Side-chain replacements in a minibinder against a PTS subunit IIB

The binder covered a largely nonpolar patch, formed by two helical segments and their neighboring loops, on subunit IIB of a PTS mannose/fructose/sorbose transporter from Thermodesulfobacteriota. All structures were modelled, and every binding effect drawn from them is a prediction, not a measurement.

Target sequence: MSVVLARVDNRLVHGQVLETWVPHVRADLIVVVGEAESRDPFRRSLFEALSTPRLRVEVVRPEEAGRAVTRDPARRILVLFPDVEAAWEAFRAGLRFDRLNLGNVHPREGGRPVSRTVYLTDEDLEELRGLVAAGVELDVRAVPSDPAPPPETVLGAGGRPG

Starting binder, 94 residues: DEEDLSERERIWLEIYREAIRDAYARRLRRARRRRRRDDRRDRRRRRRRARDEAAAGFIDLDDVIDAIRERARRRGFSDEEAEEMVRQFERYFQ

Modelled complex:
Amino acid sequence: MSVVLARVDNRLVHGQVLETWVPHVRADLIVVVGEAESRDPFRRSLFEALSTPRLRVEVVRPEEAGRAVTRDPARRILVLFPDVEAAWEAFRAGLRFDRLNLGNVHPREGGRPVSRTVYLTDEDLEELRGLVAAGVELDVRAVPSDPAPPPETVLGAGGRPG
Amino acid sequence: DEEDLSERERIWLEIYREAIRDAYARRLRRARRRRRRDDRRDRRRRRRRARDEAAAGFIDLDDVIDAIRERARRRGFSDEEAEEMVRQFERYFQ
């Protein structure tokens, strides 16, 4: 299936995504995966209004994401999650991707910085370890030109035991 | 669902939809003018131009913001109200 980028970004669809990531991966569909975003009719309608003949934008619940990405096999799909929990929930519900880009994860209580734009809590790290155990590679590039660090540096040596 | 939107939300959303269409149309016109000029010159320039267009984003959010102001003004909104629409749009997309 043609998931060309799976990205966690608390800002979801914003200028950096539209101007750098979309053309870089040549996406023709953005699937925003989030429970709260699916239930907010104004926000949902506004994201979907970005759709043009060259790029469609859809908002789906985590359990719908697998079906959304397989519906048209010829699509080049950029999947956006508002947080790590949404990515983990969608993966558990059947969405598949080989790599998860952690692009924007805002600071929260208990969060540790992993890059200039990414802060991870213990709960985030537990879910990311679940994704890594399932074979998903991680990176923390904010923009396509950033170097990709080795996967083990994202979780750190001091991550959860086990 | 749109049935859950207030009247104000529906009006603002329609302005945003119009503005996005305006920005997309502007981008298409710019791309078409560039392609026509290159078609007169040589095949190498056409190939480079096509590659550059494929690499660029296709909606300029600054054009959308300008179009929000224009569309709000045409509907009779004050400058203050138009800037509030811009600030809300920016919160989601900038």

Initially, the binder's first helix lay along target Phe42, Ser45, Leu46, Ala49 and Leu50. Binder Leu61, in the third helix, met target His14 and Leu18, while Tyr92 and Phe93, in the fourth, together covered target Arg43, Leu46, Phe47 and Leu50. Each candidate was built from and compared with the reference, the best design up to that point. All replacements were in the binder.

With p.Asp1Tyr + p.Leu61Arg, predicted binding was weaker. Tyr1 reached target Pro41, Arg44 and Ser45 and hydrogen-bonded to Glu48, whereas Asp1 had only grazed Pro41. Arg61, however, lost leucine's hold on target His14 and Leu18. A charge at this nonpolar contact plausibly cost more than the terminus gained.

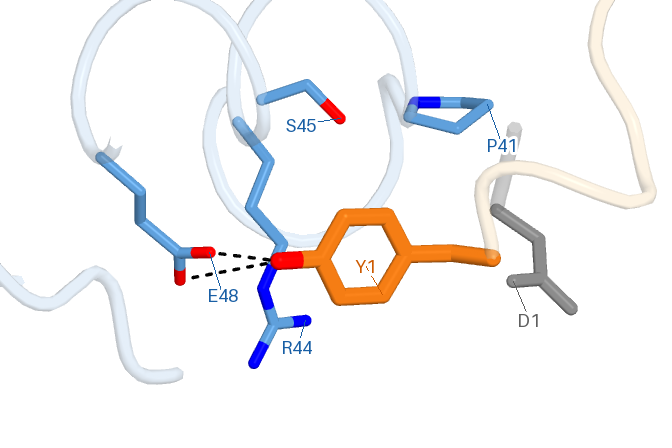
Binder p.Asp1Tyr beside target Pro41, Arg44, Ser45 and Glu48, with the old side chain gray, the new one orange and target residues blue. Here and below, any dashes link polar atoms that lie close in one sampled model; a bond that most other predictions lack is treated as absent in the text.

The candidate p.Phe58Leu + p.Leu61Met left predicted binding about the same. Loop residue 58 moved from target Val22 and Leu55 to Pro23, and Met61 only brushed target Gly15, Leu18 and Leu50. Looser contact seemed tolerable with side chains that stayed nonpolar.

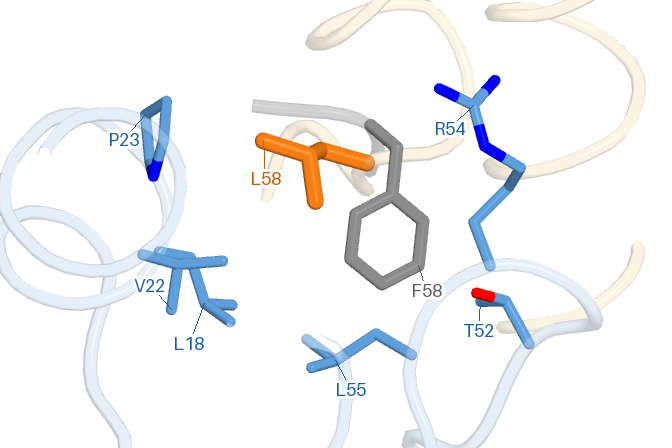
Binder p.Phe58Leu with target Leu18, Val22, Pro23 and Leu55.

For p.Phe58Met + p.Leu61Phe, the modelled interaction was essentially unchanged. Met58 traded target Val22 and Leu55 for Leu18. Phe61 kept leucine's partners and added target Gly15 and Leu50, so the site had room for a ring, although the pair brought no net gain.

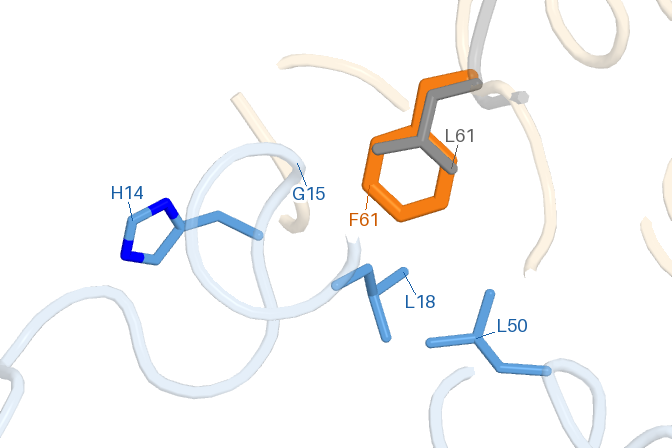
Binder p.Leu61Phe with target His14, Gly15, Leu18 and Leu50.

The pair p.Glu9Asp + p.Ala55Glu was computed to be roughly neutral. The shorter acid at position 9 still rested against target Phe42. Glu55, in the second helix, gave up only alanine's faint touch on target Pro23.

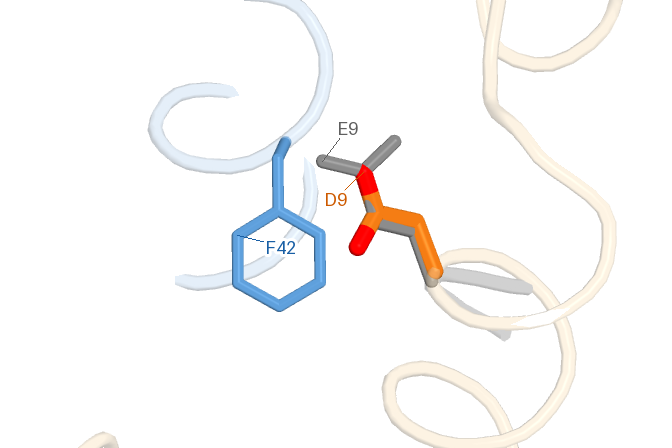
Binder p.Glu9Asp beside target Phe42.

After p.Asp4Thr + p.Phe58Arg, predicted binding hardly moved. Thr4 skimmed target Pro41 as aspartate had, and Arg58 lay against target Pro23 instead of Val22 and Leu55. Acceptance of a charge suggested that this loop position did not depend on its ring.

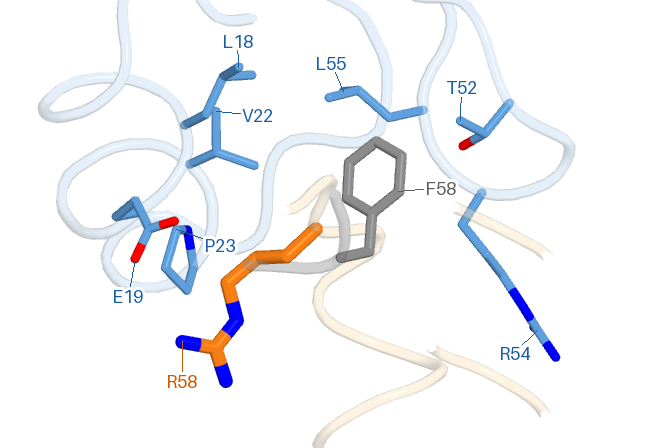
Binder p.Phe58Arg with target Val22, Pro23 and Leu55.

The replacements p.Phe93His + p.Gln94Phe made little difference to the modelled interaction. His93 lost target Leu46 but kept Phe47 and Leu50, hydrogen-bonded to the Val13 backbone and formed a main-chain bond with Gly15. These bonds may have offset the lost nonpolar contact. Residue 94 still bonded to target Arg11 through its backbone, which requires no particular side chain.

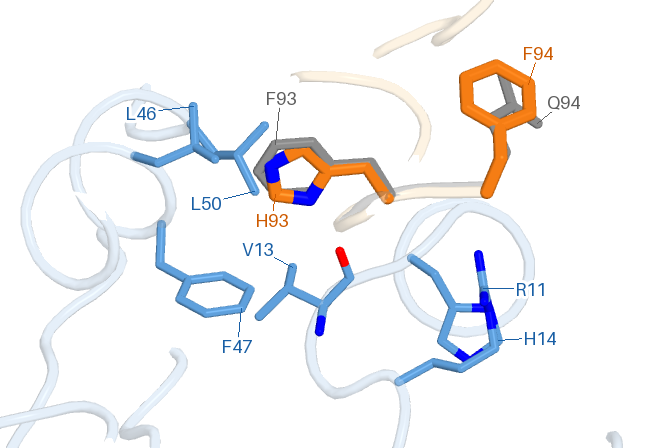
Binder p.Phe93His + p.Gln94Phe with target Arg11, Val13, Leu46, Phe47 and Leu50.

The combination p.Gly57Phe + p.Leu61Lys was computed to be unfavorable. Phe57 reached target Arg54, where glycine had no lasting partner, but Lys61 let go of target His14 and Leu18. The parallel with Arg61 pointed to the positive charge, though losing a flexible loop glycine could also have mattered.

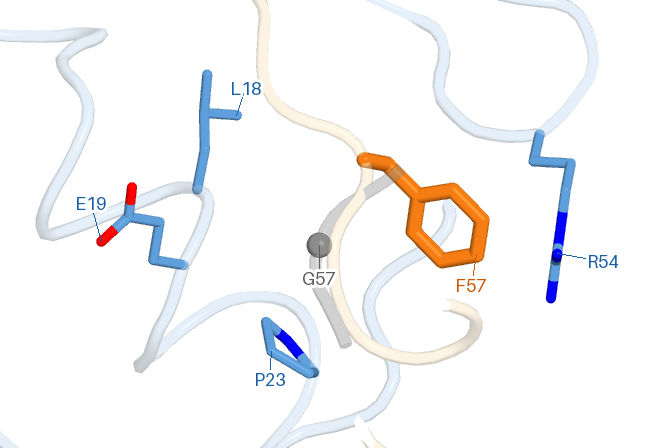
Binder p.Gly57Phe with target Leu18, Glu19, Pro23 and Arg54.

Predicted binding was much weaker with p.Leu13Arg + p.Gln94Lys. Leu13 had sat against target Phe42, Ser45 and Leu46; arginine no longer reached Leu46 and brought a charge onto a hydrophobic face. Lys94 preserved the backbone bond to target Arg11. Position 13 was the likelier cause, although lysine near Arg11 might have added repulsion.

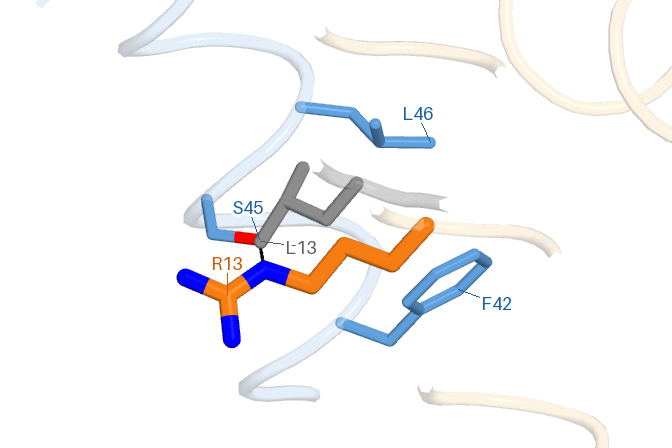
Binder p.Leu13Arg against target Phe42, Ser45 and Leu46.

With p.Glu2Met + p.Leu61Phe, the modelled interaction stayed about level. Met2, like glutamate, scarcely met target Ser45. Phe61 again extended leucine's footprint to target Gly15 and Leu50, and again the broader contact brought no evident advantage.

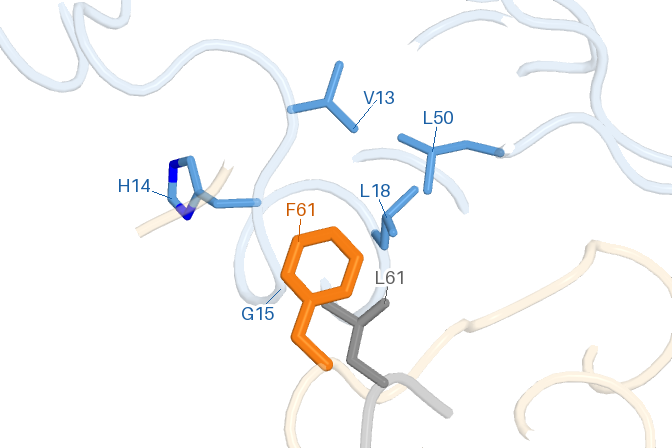
Binder p.Leu61Phe among target Val13, His14, Gly15, Leu18 and Leu50.

The modelled interaction got weaker with p.Phe58Leu + p.Phe93Tyr. Leu58 this time retained target Val22 and Leu55. Tyr93 kept phenylalanine's partners, added target Val13 and hydrogen-bonded to the backbone of Gly15, Leu46 and Phe47, while binder Tyr16 slipped off target Phe42. These contacts did not explain the decline. Since Leu58 had been tolerated earlier, the cost of burying a hydroxyl at 93 was one possibility.

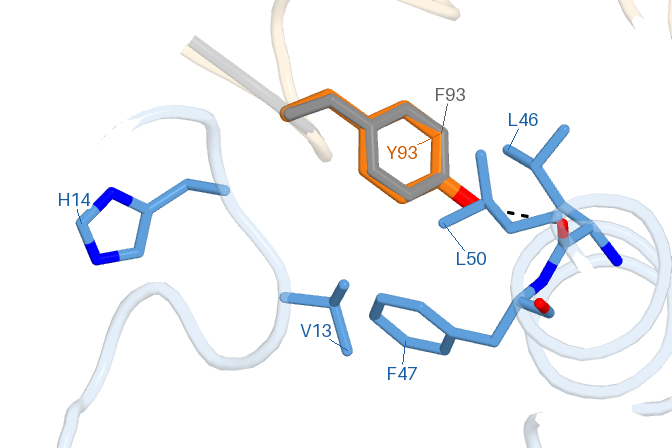
Binder p.Phe93Tyr with target Val13, Leu46, Phe47 and Leu50.

For p.Tyr92Ile + p.Phe93Trp, predicted binding was weaker. Ile92 kept target Leu46 but exchanged Arg43 for Phe47. Trp93 lost target Leu46 and Phe47 and retained only Leu50, perhaps because the indole was too bulky to sit where the phenyl ring had. The two effects could not be separated.

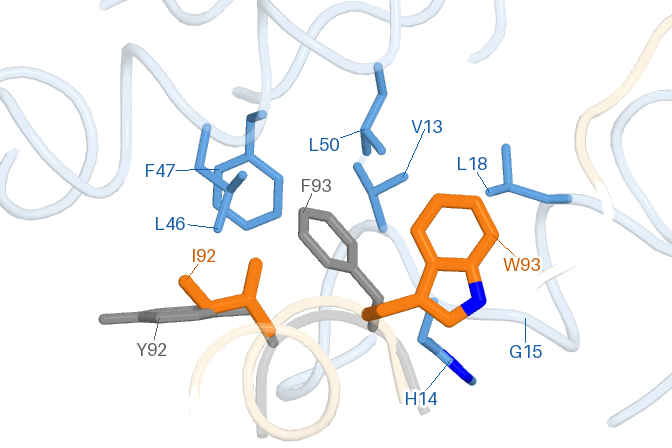
Binder p.Tyr92Ile + p.Phe93Trp with target Leu46, Phe47 and Leu50.

The candidate p.Leu5Val + p.Ala54Glu was computed to have little effect. Valine, smaller but still nonpolar, preserved the contact with target Pro41 and Phe42. Glu54 shed alanine's marginal contact with target Pro23 and Arg54 and formed no steady salt bridge.

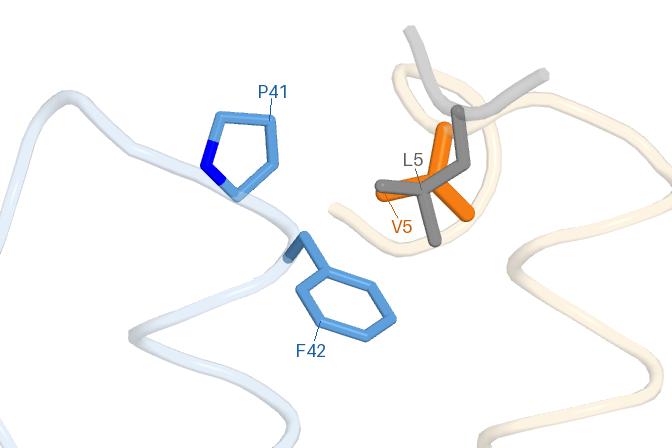
Binder p.Leu5Val beside target Pro41 and Phe42.

Predicted binding was stronger with p.Ile20Thr + p.Ile59Val. Ile20 had made nonpolar contact with target Ala49 and Leu50; threonine kept Leu50 and hydrogen-bonded to the Ala49 backbone. Its hydroxyl plausibly suited the end of this target helix, where carbonyls lack helical partners. Val59 drew back from target Thr52, while binder Arg17 gained target Ala49 and binder Phe58 gained target Leu18 and Leu50. Neither replacement was tested alone, and both were carried forward in the new reference.

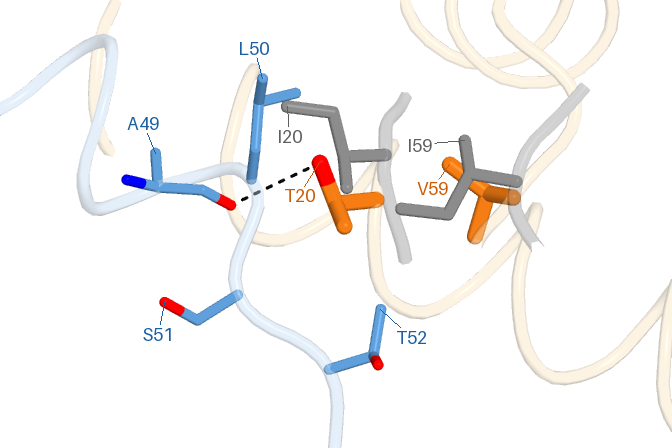
Binder p.Ile20Thr + p.Ile59Val with target Ala49, Leu50, Ser51 and Thr52.

Against this reference, p.Asp1Ser + p.Gln88Asn left predicted binding much as it was. Residue 1 remained at the fringe of target Pro41. The shorter Asn88 only grazed target Phe42 and Leu46, suggesting that glutamine's firmer contact with Phe42 contributed little.

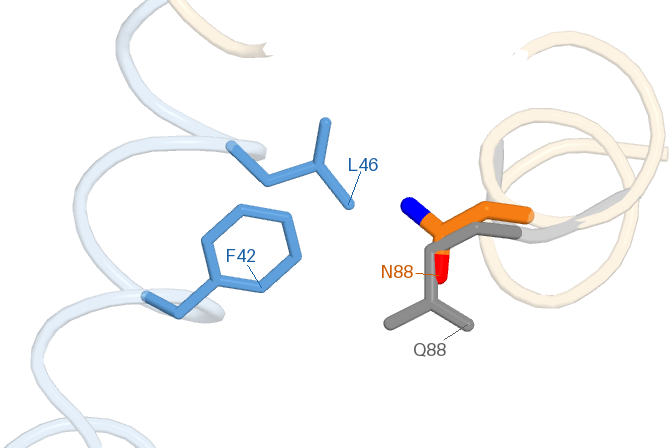
Binder p.Gln88Asn beside target Phe42 and Leu46.

The pair p.Leu5Gln + p.Tyr16Asp was computed to be strongly unfavorable. In the reference, Leu5 covered target Pro41 and Phe42, and Tyr16 covered target Leu46. The candidate could not be placed reliably on the target, so its contacts were unknown. Stripping nonpolar cover from this helix and putting a carboxylate by Leu46 was a plausible cause, but neither replacement could be singled out.

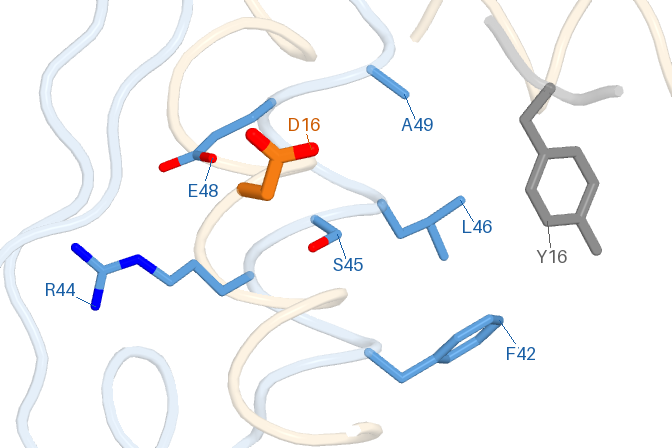
Binder p.Tyr16Asp, laid onto the reference pose, with target Phe42, Ser45, Leu46 and Ala49.

With p.Arg17Met + p.Phe93Met, the modelled interaction got weaker. Met17 loosened arginine's contact with target Ala49. Met93 held target Phe47 and Leu50 and made a main-chain bond with Gly15, but lost Val13 and Leu46. Histidine had also lost Leu46 without evident penalty, so the absence of a compact ring, or the change at 17, may have mattered more.

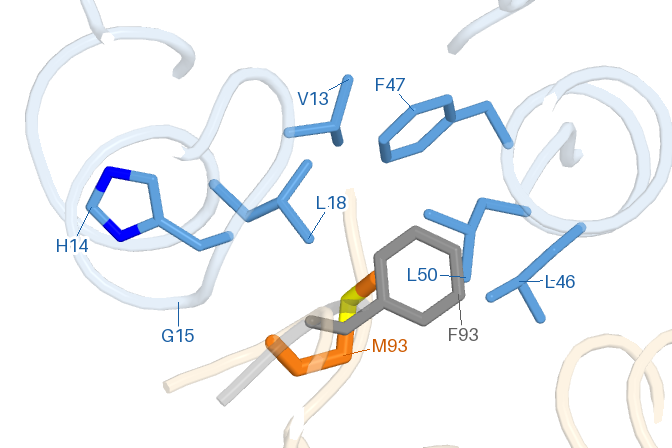
Binder p.Phe93Met with target Val13, Gly15, Leu46, Phe47 and Leu50.

The combination p.Asp60Phe + p.Tyr92Gln was computed to be favorable. Asp60 had no steady partner in the reference and had started out near the like-charged target Glu19; Phe60 removed that charge and lay against Glu19. Tyr92 had leaned on target Arg43 and Leu46, whereas Gln92 hydrogen-bonded to both the side chain and backbone of Arg43, kept Leu46 and added Phe47. Nearby, binder Phe58 traded target Leu50 and Leu55 for Glu19. Relief of repulsion and better polar pairing could each have helped, and both replacements were retained.

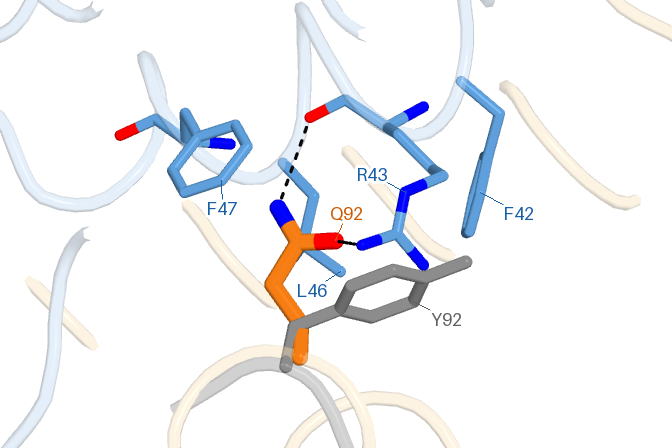
Binder p.Tyr92Gln with target Phe42, Arg43, Leu46 and Phe47.

The best design overall thus carried p.Ile20Thr + p.Ile59Val + p.Asp60Phe + p.Tyr92Gln. Its predicted binding was much stronger than that of the starting binder, and its interface was modelled with confidence.

Final binder: DEEDLSERERIWLEIYREATRDAYARRLRRARRRRRRDDRRDRRRRRRRARDEAAAGFVFLDDVIDAIRERARRRGFSDEEAEEMVRQFERQFQ

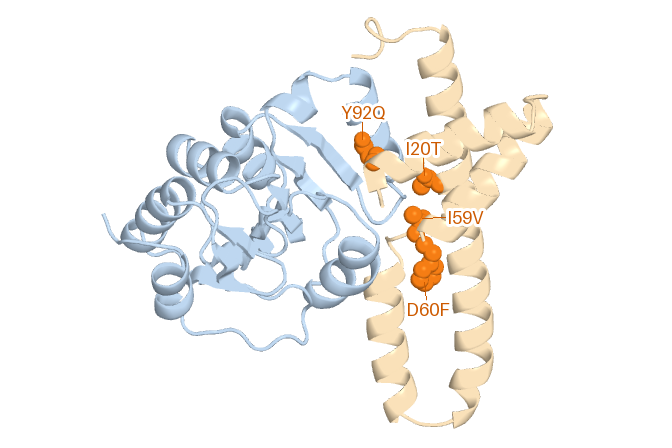
The final complex, with the target pale blue, the binder pale orange and side chains that differ from the start shown as orange spheres.

Taken together, the predictions favored hydrophobic cover of target Phe42, Leu46, Phe47 and Leu50, supplied chiefly by binder Leu13, Tyr16 and Phe93, with leucine or valine at 5. They also favored a nonpolar residue at 61, by target His14 and Leu18. At the margins, they favored short or neutral hydrogen-bonding side chains, Thr20 for the target Ala49 backbone and Gln92 for target Arg43, along with phenylalanine over an acid at 60, beside target Glu19. These preferences all rested on paired replacements.

Binder positions 2, 4, 54, 55 and 58 appeared permissive, and histidine was tolerated at 93. The predictions argued against positive charge at 13 or 61, against making 5 and 16 polar together, and against tyrosine, tryptophan or methionine at 93.